# Editing a minibinder against ribosomal RNA large subunit methyltransferase H

The target was ribosomal RNA large subunit methyltransferase H from the PVC group of bacteria, or possibly one domain of it. Its binding site spanned several helices and neighbouring loops, mixing nonpolar patches with charged side chains.

Target sequence: MKLLLIFLGKPKPPTTASVVDEYVTRLQRLGSCDVQILRPEKVDRRPPDAVKTAEGARILQVIRPDDWVAVCDENGKPVTTTSLVAVLRAAAEGSGTMTGKRRLVVVVGGALGLGHNVCHRADQVWALSGLTLAESVARIVLVEGLYRAMTVIKGHPYHNA

Starting 90-residue binder: HDFSRWEDMFDYLVRLVESERYEEMRRQFKAQFGPFSDWEDRYSTLRPLLKSYKESKKSGDKELADDLEQAARILLKNWWADLQEWRRSQ

The two are predicted to dock like this:
């Protein structure tokens, strides 16, 4: 199963962006990992909910009916190393709720977060932390966590979890 | 150094990066997370975060420095929890 990460907006700041890219590269060495950065809507002329809905429509155009979708939102279920390993194993095996799914898609919203239209489509909603995270922090937490979980799955010789 | 709390370790790592004592920071990280066979990859991820934190603080961008510090804290806390769980399973 292919892994797709969807981010809204420019990677900020440059150092945070390079860390995200480092983890994406490491993920790609262990399996598939694609990153798609979608253009955010302009914020300065519309209310936040209208911007989030328009951004959500762009995300939904990328999402396919046979995708398994996780969205990152602080009100979601807490994510742990164990829960990420379970999701990634199910994706690799095509088992459980992953039966018939072709991609695992993980969405991180822009500065305003994700609209209700995207969250409604999601198969799971993930809280990457118990704390509210800025978008740049969320991207780091996600990719580091996914990489660490993939090392457990691949039986990486330096991981003892 | 043997830390009983992850916060004490984080504070020490921040002081090390602010004083540019990177060799000591690496030694301290290895001493703590060495049981992970990928400790060096984890350290190579943490160091750019802490360095960017220092640079943002120096440039006066407090909001960015706080975001980077928080990201580093979350990473260290997750690694600390994994290490403690691993130790309990031995």
């Amino acid at each position: 199963m292919k892994l797709l990460l969807i981010f809204l907006g420019k990677p900020k700041p440059p150092t945070t962006a390079s860390v995200v890219d480092e983890y994406v590269t490491r993920l790609q060495r262990l399996g598939s990992c694609d990153v798609q950065i979608l253009r955010p809507e302009k914020v300065d002329r519309r209310p936040p909910d209208a911007v989030k809905t328009a951004e959500g429509a762009r995300i939904l155009q990328v999402i396919r009916p046979d995708d398994w979708v996780a969205v990152c939102d602080e009100n979601g279920k807490p994510v742990t190393t164990t829960s990420l390993v379970a999701v990634l194993r199910a994706a690799a095996e095509g088992s459980g709720t992953m039966t018939g799914k072709r991609r695992l898609v993980v969405v991180v919203g822009g500065a305003l977060g994700l609209g209700h239209n995207v969250c409604h489509r999601a198969d799971q909603v993930w809280a990457l932390s118990g704390l509210t995270l800025a978008e740049s922090v969320a991207r780091i937490v996600l990719v580091e966590g996914l990489y660490r979980a993939m090392t457990v799955i691949k039986g990486h010789p330096y991981h003892n979890a | 150094h043997d830390f009983s709390r992850w916060e004490d370790m984080f504070d020490y790592l921040v002081r090390l990066v602010e004083s540019e004592r990177y060799e000591e920071m690496r030694r301290q990280f290895k001493a703590q997370f060495g049981p992970f066979s990928d400790w060096e990859d984890r350290y190579s991820t943490l160091r750019p975060l802490l360095k960017s934190y220092k640079e943002s603080k120096k440039s006066g961008d407090k909001e960015l420095a706080d975001d980077l510090e928080q990201a580093a804290r979350i990473l260290l806390k997750n690694w600390w929890a994994d290490l403690q769980e691993w130790r309990r399973s031995q």

All structures and outcomes here are model predictions, and real binding may differ.

The binder met the site with its third and fourth helices and a loop. Each candidate was made from, and compared with, the best design so far, called the working design.

## Asp41Glu, Arg42Lys and Ala71Arg

These edits reduced predicted binding, and the model could not place the binder reliably. In helix 3, Asp41 had formed a salt bridge with target Arg26, while Arg42 lay near the like-charged target Arg148. Ala71, in helix 4, had rested against target Val137. A long, charged arginine may suit that nonpolar spot poorly, though no edit was isolated.

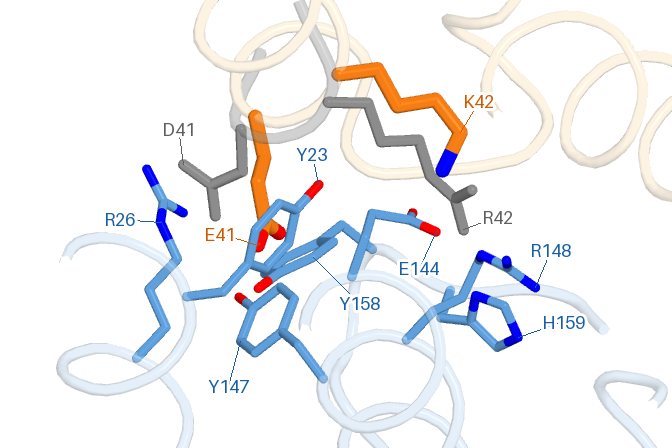
Asp41Glu and Arg42Lys laid onto the earlier pose near target Arg26 and Arg148, with old side chains gray, new ones orange and target residues blue. Each close-up shows one of several predicted models, with close polar atoms joined by dashes; the description keeps to bonds found in a majority of the models.

## Leu49Phe, Ile74His and Leu75Gln

Predicted affinity fell, and no dependable pose emerged. Binder Leu49 had only grazed target Ile140, but Ile74 had covered target Leu133 and Val141, and Leu75 had met Ile140 and Glu144. Putting polar groups on this largely hydrophobic surface was plausibly costly, although the bulkier Phe49 may have contributed.

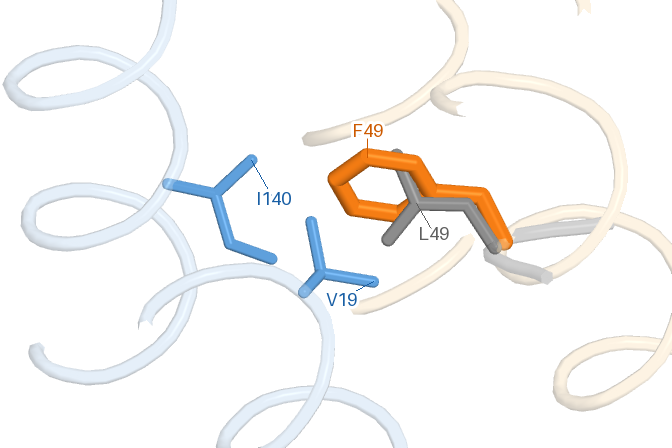
Leu49Phe laid onto the earlier pose, with target Val19 and Ile140.

## Ser44Ala

Predicted binding was essentially unchanged, and the edit was not kept. Ser44, in helix 3, had brushed target Glu22 and Arg26, while alanine made no lasting contact. The hydroxyl apparently contributed little.

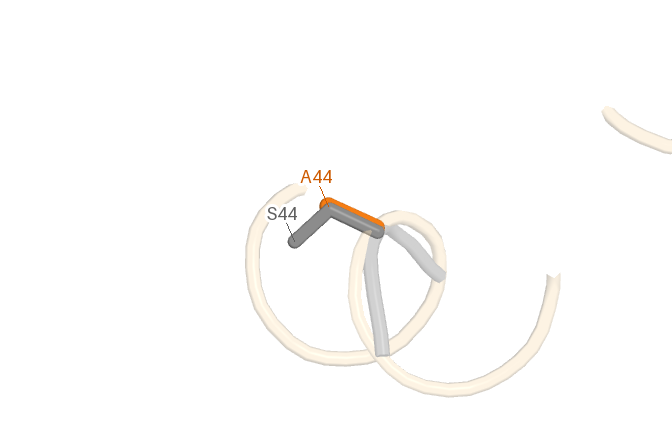
Ser44Ala, with the old binder laid onto the new pose and no target residue close enough to draw.

## Ser37Pro

By the model, this candidate was about as likely to bind as the starting design, which stayed in place. Binder loop residue Ser37 had hydrogen-bonded to the backbone of target Pro157 and Tyr158. Proline lacks both a hydroxyl and an amide hydrogen, but the pose was too uncertain to explain the tie.

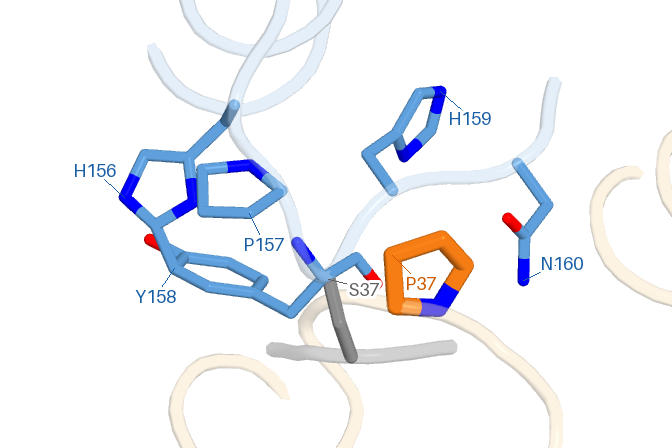
Ser37Pro laid onto the earlier pose, beside target residues His156 to Asn160.

## Phe10Tyr, Asp67Glu and Ile74Val

Predicted affinity rose sharply, and this candidate became the working design. In helix 4, Asp67 had scarcely reached target Ala134 and Val137, whereas the longer glutamate lay against Ala134 and hydrogen-bonded to Ser136. Val74 kept the contact with target Val141 but gave up Leu133. Position 10, in helix 1, made no steady target contact in either form.

Elsewhere, binder Pro35 and Ser37 gained hydrogen bonds to the backbone of target His159 and His156, respectively, and Leu68 met target Thr15. Glutamate's reach is an appealing explanation, but the three edits share the credit.

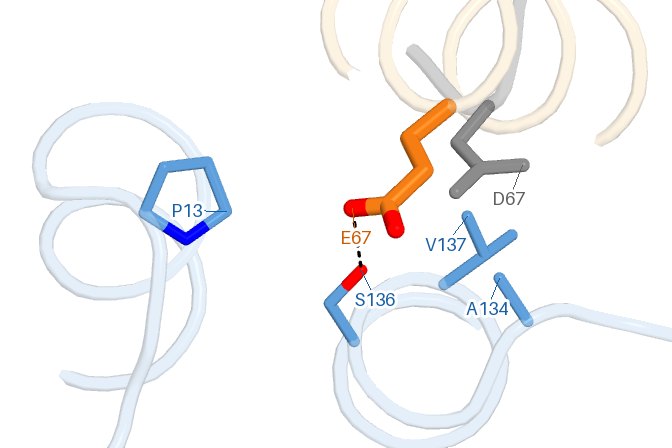
Asp67Glu with target Pro13, Ala134, Ser136 and Val137.

## Phe36Leu

This loop edit made little difference to predicted binding and was dropped. Phe36 had leaned on target Tyr158, a contact leucine did not hold, and binder Pro35 and Ser37 lost hydrogen bonds. New contacts may have compensated: binder Asp38 met Tyr158, and Asp41 regained its salt bridge with target Arg26.

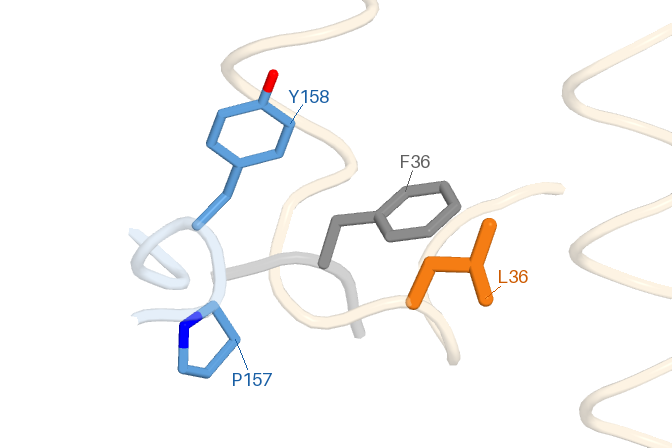
Phe36Leu beside target Pro157 and Tyr158.

## Ser52Val

Predicted affinity held roughly level, so serine stayed. Ser52, in helix 3, had both touched and hydrogen-bonded to target Thr15. Valine kept only the packing, while the binder's loop exchanged some contacts for others. The hydrogen bond therefore seemed dispensable.

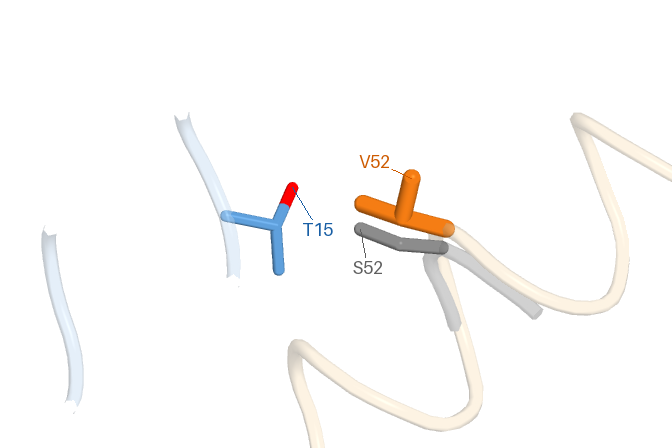
Ser52Val beside target Thr15.

## Asp41Glu, Ser44Ala and Trp86Val

Together, these edits were predicted to diminish binding. Glu41 still lay against target Arg26, and Ala44 again made no steady contact. In helix 4, Trp86 had packed against target Tyr158, but the much smaller valine merely skimmed His159. Binder Pro35 and Ser37 also lost hydrogen bonds. Since Ser44Ala had been neutral earlier, suspicion fell on the lost aromatic contact or on Asp41Glu.

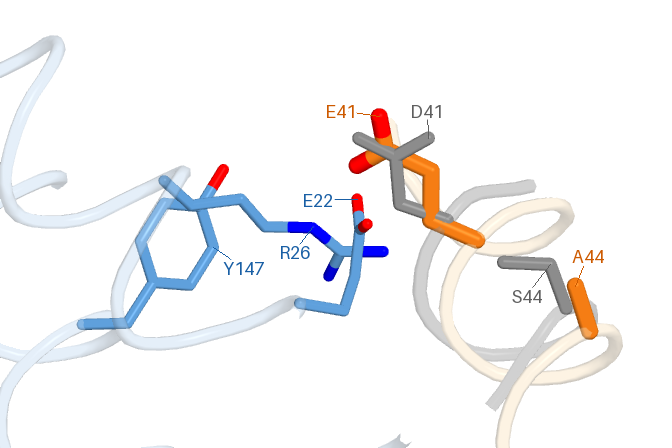
Asp41Glu and Ser44Ala with target Glu22, Arg26 and Tyr147.

## Pro48Thr

Predicted binding improved, and the edit was carried forward. Pro48 had lightly touched target Thr15, and threonine added only a glancing contact with Val19, hardly enough to explain the gain. Proline cannot donate a helical backbone hydrogen bond, so replacing it may have steadied helix 3.

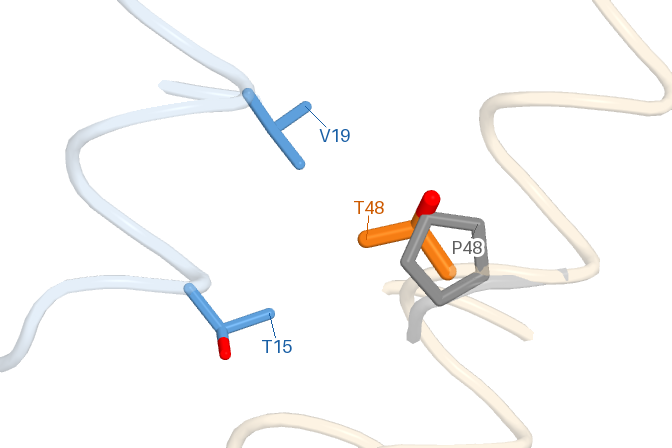
Pro48Thr near target Thr15 and Val19.

## Thr45Asn

The model judged this candidate far less likely to bind. Both threonine and asparagine at this helix 3 position packed against target Tyr23 and hydrogen-bonded to it, so the local contacts did not explain the drop. Farther away, binder Pro35 and Phe36 lost their hold on target Tyr158 and His159. Threonine's compact, branched shape may have helped seat the binder.

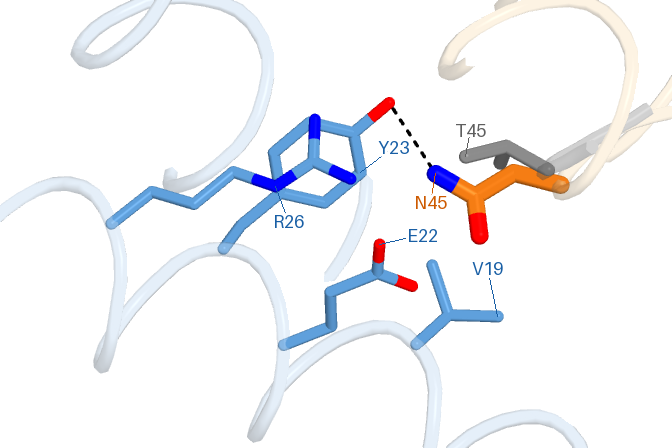
Thr45Asn with target Val19, Glu22, Tyr23 and Arg26.

## Ser52Arg, Glu67Pro and Gln70Trp

Predicted affinity fell steeply. Arg52 left target Thr15 for Ser18 and Val19. Pro67 lost the hydrogen bond to target Ser136 and may have distorted helix 4. In the same helix, Gln70 had hydrogen-bonded to the backbone of target Thr132 and Ala134. Tryptophan kept its packing on Leu133 and Val137 and added Leu131, but lost both bonds. The added bulk apparently could not offset the combined losses, which included hydrogen bonds from the binder's loop.

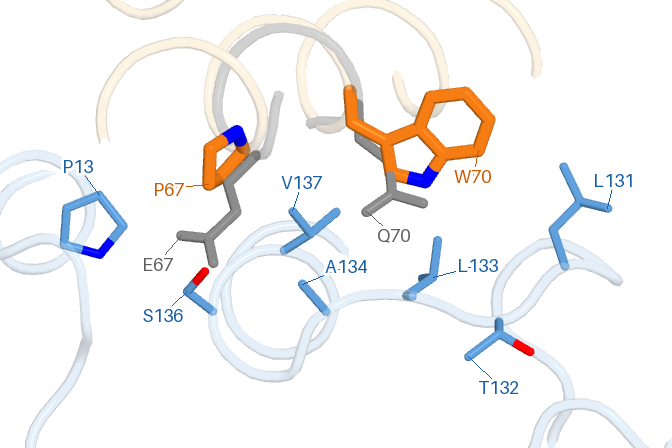
Gln70Trp and Glu67Pro with target Pro13, Leu131 to Ala134, Ser136 and Val137.

## Pro35Ile, Phe36Met and Asp82Ser

This trio greatly reduced predicted binding. Binder Pro35 and Phe36 had engaged target Tyr158 and His159, and neither replacement held a contact. Asp82, in helix 4, had formed a salt bridge with target Arg148 and hydrogen bonds with Thr81 and Tyr158, whereas uncharged serine only brushed Arg148. Binder Trp79 and Trp86 lost packing too, suggesting that this whole end of the interface had loosened.

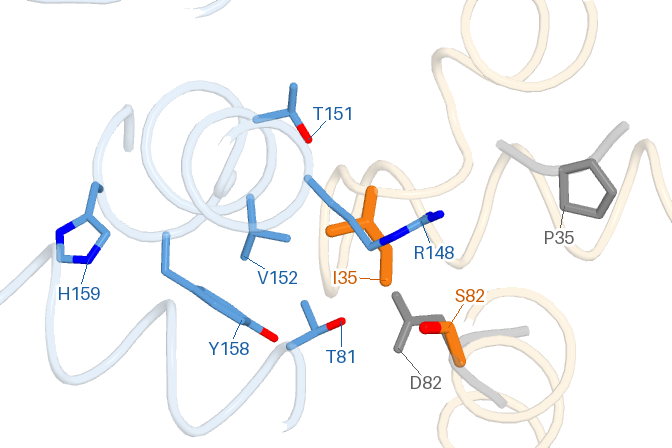
Asp82Ser and Pro35Ile with target residues including Thr81, Arg148, Tyr158 and His159.

## Arg42Tyr, Ser52Val and Glu85Thr

Binding became much less likely by the model, which found no reliable pose. Binder Arg42 had packed against target Arg148 despite their shared charge. Ser52Val had been tolerated earlier, and Glu85, in helix 4, had only grazed target Thr82. That made the rigid tyrosine ring at 42 the leading suspect, though it was never tried alone.

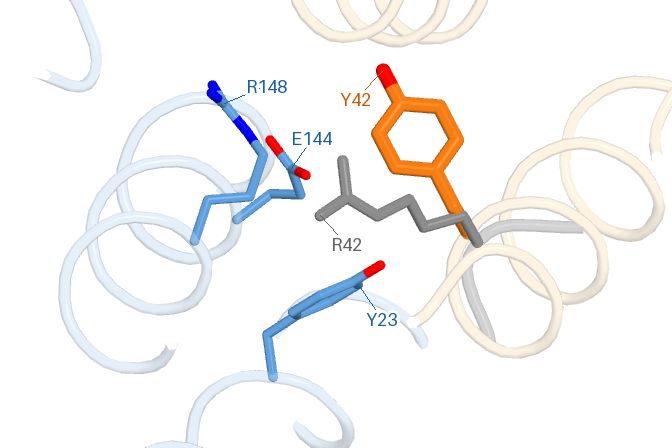
Arg42Tyr laid onto the earlier pose, with target Tyr23, Glu144 and Arg148.

## Glu63Val, Glu67Asp and Gln70Arg

These helix 4 edits were predicted to diminish binding severely, and the binder's placement became uncertain. Glu63 had made no steady target contact. The shorter Asp67 may again have fallen short of target Ser136, while Arg70 may have been unable to reproduce glutamine's bonds to the target backbone at Thr132 and Ala134.

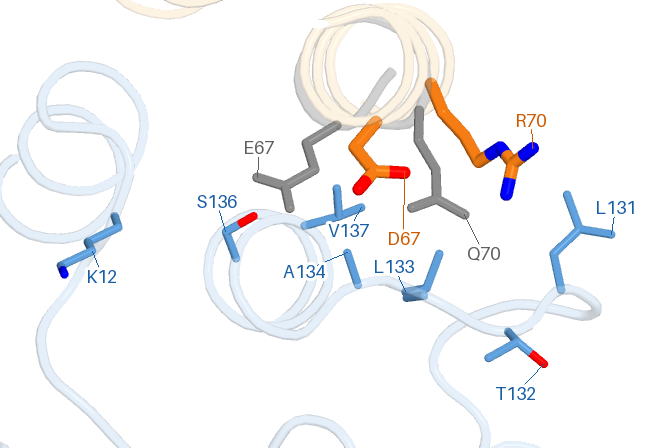
Glu67Asp and Gln70Arg with target Lys12, Leu131 to Ala134, Ser136 and Val137.

## Leu64Tyr

Predicted affinity rose, and this candidate became the working design. Leu64, in helix 4, had no steady target contact at this stage. Tyrosine packed against target Lys12, Pro14, Thr15 and Thr16 and hydrogen-bonded to the backbone of both threonines. Its broad ring and hydroxyl probably suited the start of this target helix, where backbone groups lack helical partners. Binder Glu67 also reached Lys12, although Phe36 lost its bond to target His159.

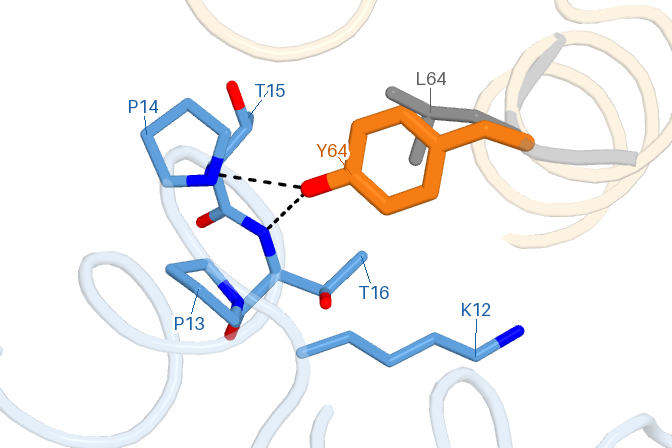
Leu64Tyr with target residues Lys12 to Thr16.

## What this target wants from a binder

The best design carried Phe10Tyr, Pro48Thr, Leu64Tyr, Asp67Glu and Ile74Val. It had a confidently modelled interface and was predicted to bind far better than the starting design.

Final sequence: HDFSRWEDMYDYLVRLVESERYEEMRRQFKAQFGPFSDWEDRYSTLRTLLKSYKESKKSGDKEYADELEQAARVLLKNWWADLQEWRRSQ

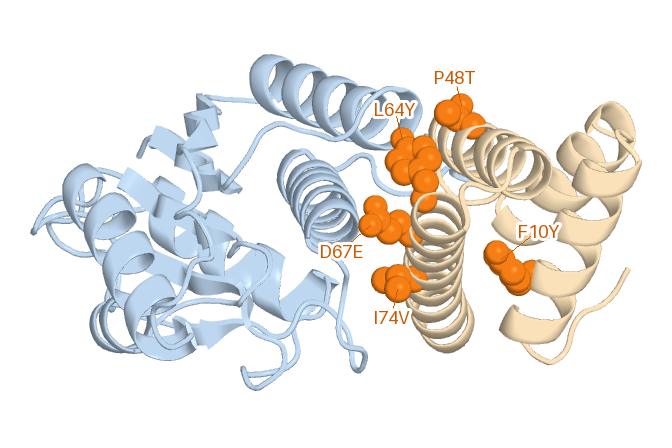
The final complex, with the target pale blue, the binder pale orange and side chains that differ from the start as orange spheres.

The clearest evidence came from single edits. The predictions favored binder tyrosine at 64 against target Lys12 to Thr16, threonine over asparagine at 45 against target Tyr23, and threonine over proline at 48.

Less directly, they favored a nonpolar core with polar anchors around it. Binder Ala71, Val74 and Leu75 covered target Val137 and Val141, while Trp79 met target Glu144 and Trp86 met Tyr158. The acidic Asp41, Glu67 and Asp82 paired with target Arg26, Lys12 and Arg148, respectively, with Arg42 also lying against Arg148. Gln70 and the loop at 35 to 37 bonded to the target's backbone.

Binder positions 36, 37, 44 and 52 each tolerated a substitution without predicted gain. The predictions argued against polar or charged residues in the core, shortening Glu67, replacing Gln70 or Arg42, and shrinking Asp82 or Trp86, though each of these cautions rests on edits made in combination.